# Side-chain substitutions in a nanobody against a YbaB/EbfC protein

The target was a YbaB/EbfC family nucleoid-associated protein, or possibly one domain of it, from unclassified Elusimicrobiota. Its site comprised two helical segments, a short loop and the C-terminal tail.

Target sequence: MFDKMKDMLELKKKAEQLKKELDGLKFASEDSLVKTEVNASLEVLAVEIKGDLDSLDKNKVQESIKENINKAFRNAQLEAAKRAMGMGF

Starting nanobody (VHH): QWQLVESGGGLVQAGGSLRLSCTASGFPGGLRVTGWYRQTAGNEREWVAFIIGNGITHYADSVKGRFTISRDNAKNTVYLQMNSLKPEDTAVYYCAAAILNFSRISFVVNSYWGQGTPVTVSS

This is the structural model for those sequences.
């Protein structure tokens, strides 16, 4: 009983530490139209559209946002995996 | 319940090749990390290579360029192709999977391990 409860508490603490690390790791992707930022816990933190909205092609901006969010997420997913495997999950 | 089944270990001469296989059922949701650890006698397990759900792979420096991890989704199988084997690659190789589940309320990690398949590389 005591050993099993200790093991569960240690696993919870390890996962909480991993979550805190992942929340603090940021990944950006940028092109001429937008800059995006995410964290390693897979939250979108920022989307910046460059320049004057009135002069931009709506469809190109929308596609650029998608592409840059997904590119940043690929890096974030890799880092989340590296941290988890390094902690022995 | 989940099971990871490894195969493909054995005895091989230095410079030789082996292919390890790991069959595992996928989990719904989360970030899936599948890969290989190895352990020599008296030492801690060390990770070797992993592949994540989006197909990205990552390798330990000691095996980079010699080992290749790949996945066959139709068979739910991950492979480790080990080329140019050296005596220091001798170890028990473990397949492992981790599922990182992100939610608004909680973060949960599920971890699964195989039984291990021994690999011996002789001089």
């Amino acid at each position: 009983m005591f050993d099993k409860m200790k093991d569960m508490l240690e696993l919870k603490k390890k996962a909480e530490q991993l979550k805190k690390e992942l929340d603090g790791l940021k990944f950006a992707s940028e092109d001429s139209l937008v800059k995006t930022e995410v964290n390693a816990s897979l939250e979108v933190l920022a989307v910046e559209i460059k320049g004057d909205l009135d002069s931009l092609d709506k469809n190109k901006v929308q596609e650029s946002i998608k592409e840059n969010i997904n590119k940043a997420f690929r890096n974030a997913q890799l880092e989340a995996a590296k941290r988890a495997m390094g902690m022995g999950f | 319940q989940w099971q990871l089944v490894e195969s493909g270990g054995g005895l091989v001469q230095a410079g030789g090749s082996l292919r390890l296989s790991c069959t595992a059922s996928g989990f719904p949701g989360g970030l899936r990390v599948t890969g290989w650890y190895r352990q020599t006698a008296g030492n801690e397990r060390e990770w070797v290579a992993f592949i994540i759900g989006n197909g990205i792979t990552h390798y330990a420096d000691s095996v980079k360029g010699r080992f290749t991890i790949s996945r066959d989704n139709a068979k739910n199988t991950v492979y480790l192709q080990m080329n140019s084997l050296k005596p220091e690659d001798t170890a028990v190789y473990y397949c492992a999977a981790a599922i990182l589940n992100f939610s608004r309320i909680s973060f949960v990690v599920n971890s699964y391990w195989g039984q291990g398949t021994p690999v011996t590389v002789s001089s």

All structures and effects on binding were computed rather than measured. Residues were numbered sequentially along each chain, without an antibody scheme. Each mutant carried one substitution in the reference, the best nanobody up to that point.

## I56Q

In the binder's CDR2, I56 rested against target R74. Upon substitution with glutamine, the complex was predicted to form more readily, and this mutant became the reference. Q56 still touched R74, hydrogen-bonded to its backbone and reached target L78, which binder H58 relinquished. The amide probably added a polar anchor while preserving packing.

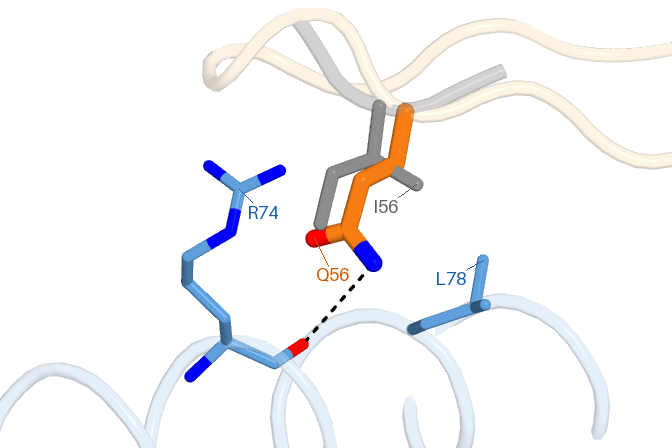
I56Q beside target R74 and L78, with the old side chain gray, the new one orange and target residues blue. Here and below, any dashes link polar atoms that lie close in one sampled model; the description keeps to bonds found in a majority of the models.

## F50I

F50, also in CDR2, lay against target A81, K82 and M85. The F50I mutant was expected to associate far less readily than the reference. Isoleucine lost M85, although binder I52 gained target L78. The shorter, branched side chain apparently could not cover the helix as the ring had.

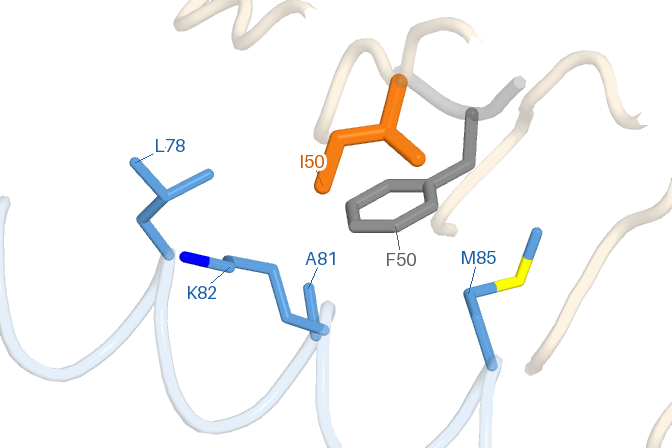
F50I with target L78, A81, K82 and M85.

## F102S

In CDR3, F102 bridged the target's helical L22 and loop residues S41 and L42. Benchmarked against the reference, the F102S mutant ranked far lower for predicted binding. It could not be placed reliably, but serine was presumably too small and polar to fill this niche.

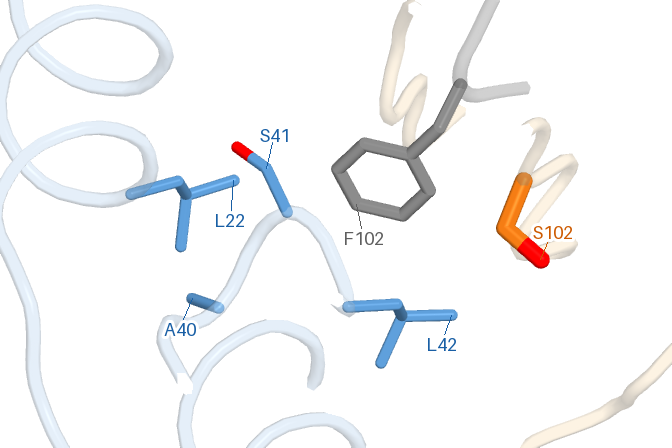
F102S with target L22, A40, S41 and L42.

## F107Y

F107 in CDR3 contacted A15, L18 and K19 on the target's N-terminal helix. The modelled interaction suffered greatly with tyrosine in its place. No dependable arrangement emerged, so a cost for bringing a hydroxyl onto this nonpolar patch remained conjecture.

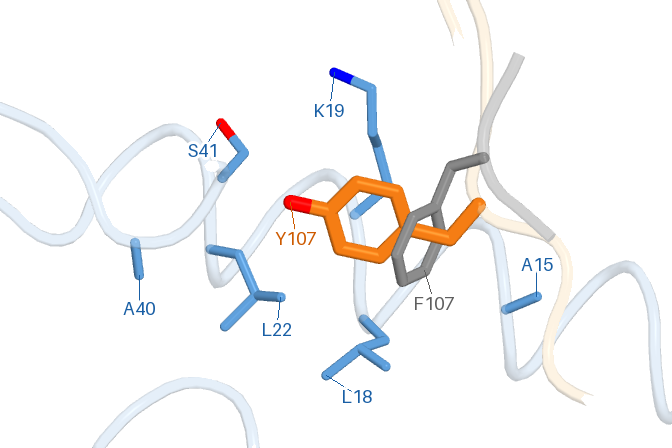
F107Y with target A15, L18, K19, L22, A40 and S41.

## F50Y

Tyrosine added a hydroxyl to binder F50, the ring covering target A81, K82 and M85. Upon this substitution, the complex was predicted to form much less readily. Its geometry was uncertain, though the site may have lacked room or a partner for the hydroxyl.

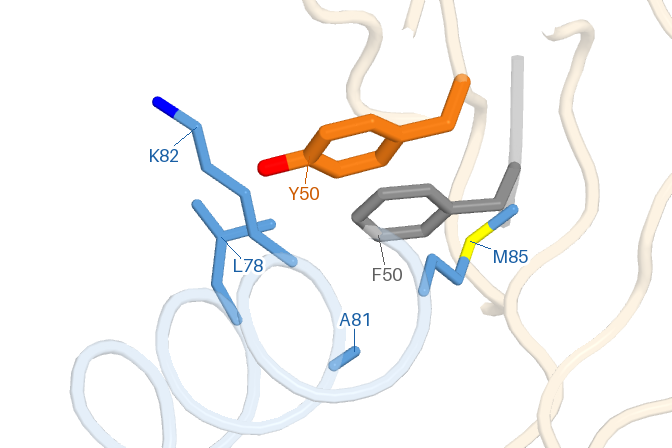
F50Y with target L78, A81, K82 and M85.

## F102R

Arginine replaced binder F102, which touched target L22, S41 and L42. This mutant was expected to associate far less readily than the reference. Its contacts could not be established, but a charged group plausibly fitted poorly between leucines.

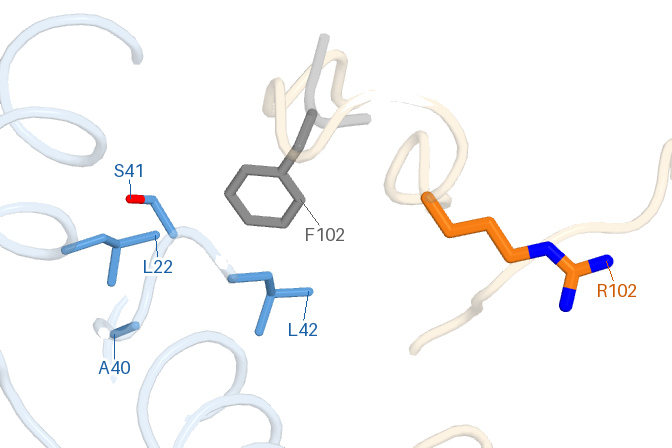
The F102R mutant superimposed on the reference pose, with target L22, A40, S41 and L42.

## L100F

L100 in CDR3 sat over target A80 and A84. Compared with the reference, the L100F mutant ranked much lower for computed binding. No trustworthy placement was found. The alanines may have allowed a close approach that suited leucine but excluded a rigid ring.

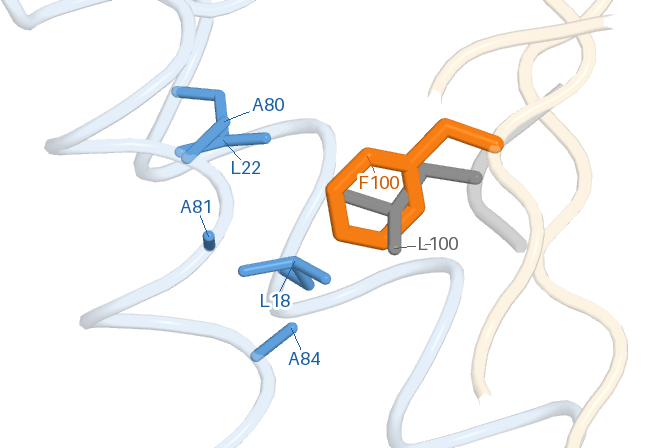
L100F with target L18, L22, A80, A81 and A84.

## A98L

A98 in CDR3 touched the target's terminal F89. The predicted interaction benefited from leucine here, and A98L joined I56Q in the reference. L98 packed against target A84 and M85 instead of F89. Binder S111 and W113 gained hydrogen bonds to the F89 backbone, while binder Y37 lost its own, along with its contact with target G88. Leucine probably filled spare space and resettled the tail.

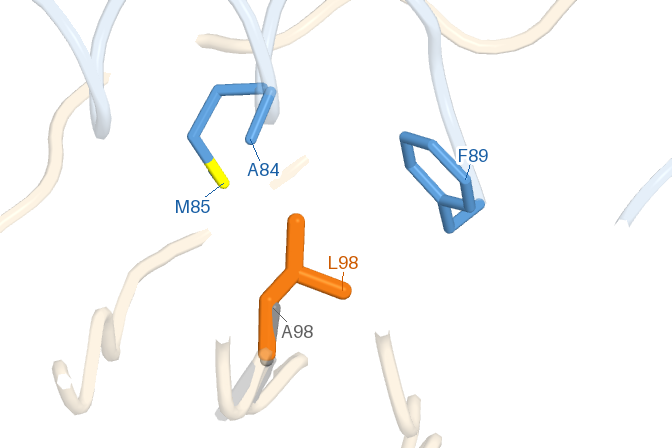
A98L with target A84, M85 and F89.

## L100T

Threonine replaced binder L100 over target A80 and A84. Upon this substitution, the modelled complex formed far less readily. T100 made no persistent contact, suggesting that it was too short and polar.

The surroundings shifted too: binder F102 exchanged target S41 and L42 for A80, and binder L31 lost target Q77. New packing of binder L98 against target F89 and a backbone hydrogen bond between binder R104 and target S41 evidently did not compensate.

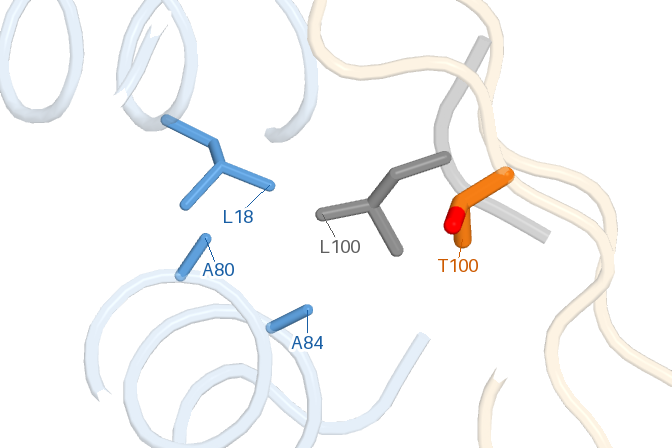
L100T with target L18, A80 and A84.

## V33F

V33 in CDR1 met target A81 and M85. The V33F mutant was predicted to associate much less readily than the reference. No reliable structure resulted, but crowding seemed likely, since binder F50 already lay against the same residues.

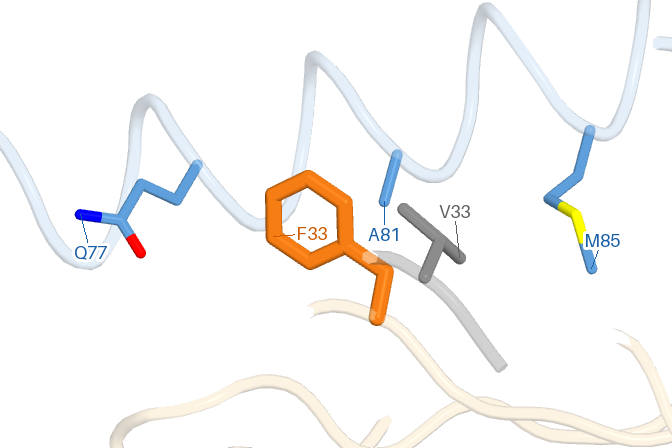
V33F with target Q77, A81 and M85.

## F107E

Glutamate replaced binder F107 against target A15, L18 and K19. Benchmarked against the reference, the mutant ranked lower for predicted binding. E107 held no lasting contact, even with the oppositely charged K19, which binder F102 now touched. The position appeared to need nonpolar packing more than charge complementarity.

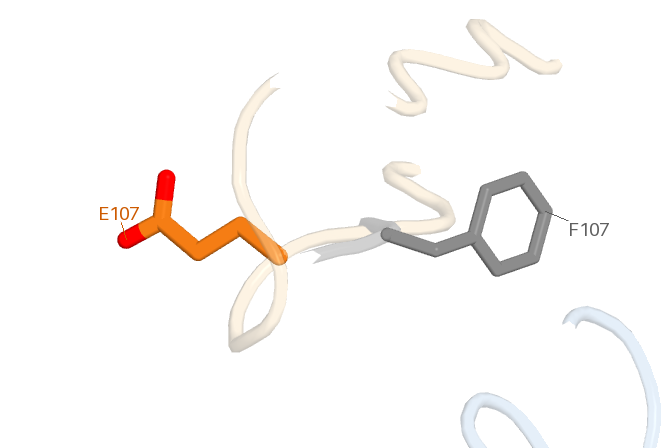
F107E, with the previous binder superimposed on the new pose and no target residue near enough to draw.

## F107Y in the A98L background

Tyrosine again replaced binder F107 at target A15, L18 and K19, now in a nanobody carrying L98. The computed interaction suffered. Y107 kept K19 but traded A15 and L18 for target E16, while binder Y37 regained target G88. The hydroxyl may have drawn the ring toward more polar surroundings.

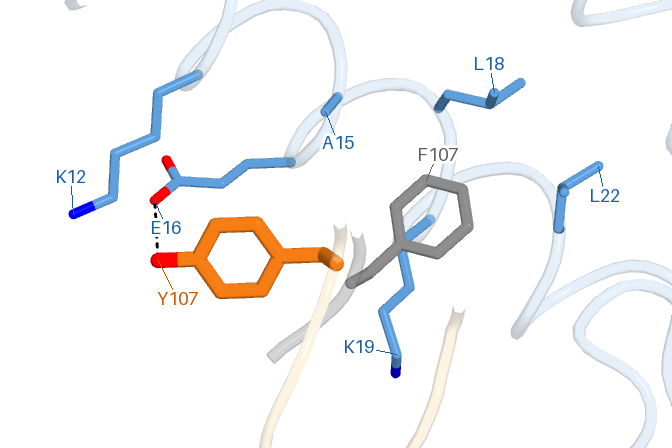
F107Y with target K12, A15, E16, L18, K19 and L22.

## F107L

Leucine took the place of binder F107, the ring spanning target A15, L18 and K19. Upon this substitution, the complex was predicted to form more readily, and F107L entered the reference. L107 retained L18 and K19 but gave up A15. Contacts alone did not explain the gain, although a smaller, wholly nonpolar side chain may have fitted more comfortably.

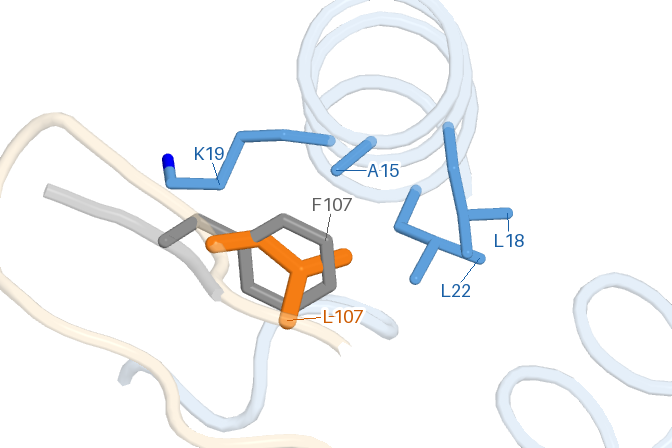
F107L with target A15, L18, K19 and L22.

## F102Q

Binder F102 still lay against target L22, S41 and L42. The F102Q mutant was expected to associate less readily than the reference. Q102 kept S41 and hydrogen-bonded to the backbone of target A40, while the backbone of binder S103 bonded to target K19. These bonds apparently failed to repay the lost leucine contacts.

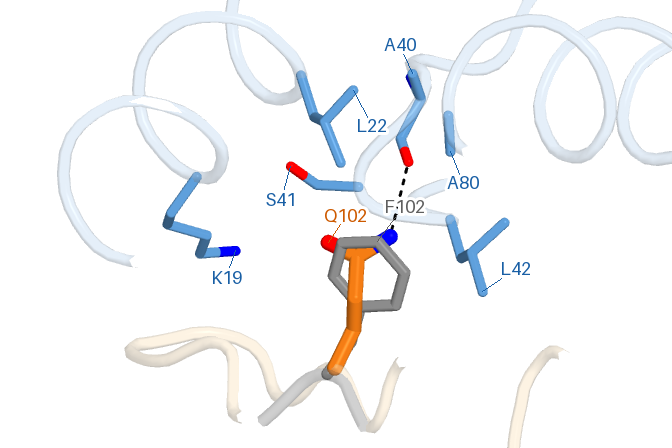
F102Q with target K19, L22, A40, S41, L42 and A80.

## F102N

Asparagine, a shorter amide, replaced binder F102 at target L22, S41 and L42. Set against the reference, this mutant ranked lower for modelled binding. N102 touched S41 and hydrogen-bonded to it and to target K19, which also bonded to the backbone of binder S103. Both leucine contacts disappeared, and binder L100 lost target A80. Polar bonds again seemed a poor exchange for hydrophobic packing.

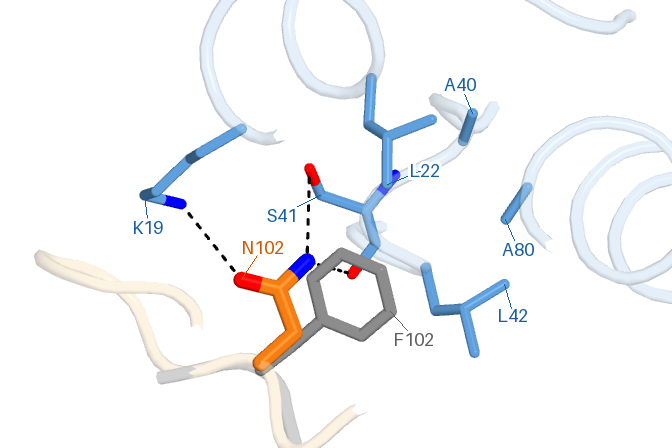
F102N with target K19, L22, A40, S41, L42 and A80.

## V109H

V109 in CDR3 leaned on target F89. The predicted interaction suffered with histidine here. H109 kept F89, binder L107 reached target A15, and the backbone of binder S103 bonded to target K19. However, binder L98 lost target A84 and M85, and binder L100 lost target A80. The larger ring may have eased CDR3 away from the C-terminal helix.

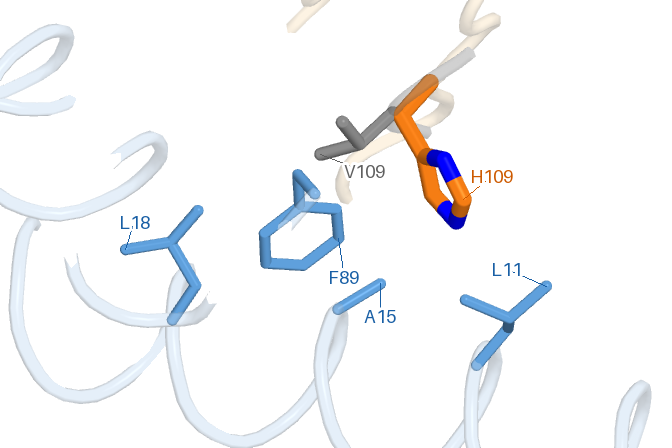
V109H with target L11, A15, L18 and F89.

## What the target asked of a binder

The best design combined I56Q, A98L and F107L. It ranked far above the start for predicted binding, and its interface was modelled with confidence.

Final sequence: QWQLVESGGGLVQAGGSLRLSCTASGFPGGLRVTGWYRQTAGNEREWVAFIIGNGQTHYADSVKGRFTISRDNAKNTVYLQMNSLKPEDTAVYYCAALILNFSRISLVVNSYWGQGTPVTVSS

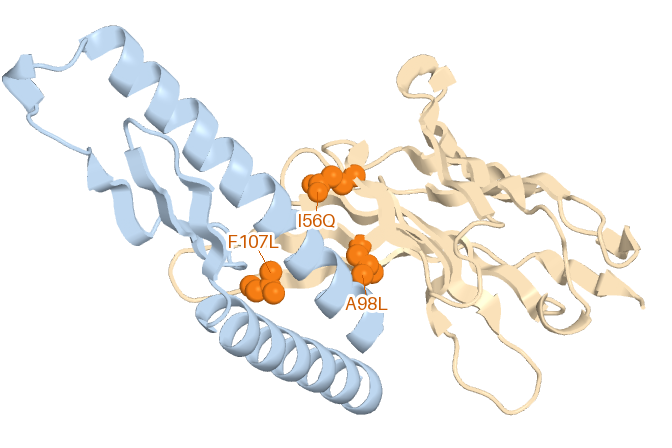
The whole final complex, with the target pale blue, the binder pale orange and the substituted side chains as orange spheres.

The predictions favored closely fitted nonpolar side chains along the target's C-terminal helix: valine at binder position 33, phenylalanine at 50, and leucine at 98 and 100. At the edge of this patch, they preferred glutamine at 56, which combined packing with a backbone hydrogen bond. Toward the other helix and the short loop, they favored phenylalanine at 102 and leucine at 107. Binder V109, S111 and W113 held the target's tail, although of these only V109 was varied.

The predictions disfavored extra bulk at binder positions 33, 50, 100 and 109, smaller side chains at 50 and 100, and polar or charged groups at 102 and 107. New hydrogen bonds appeared to help only where hydrophobic packing was preserved.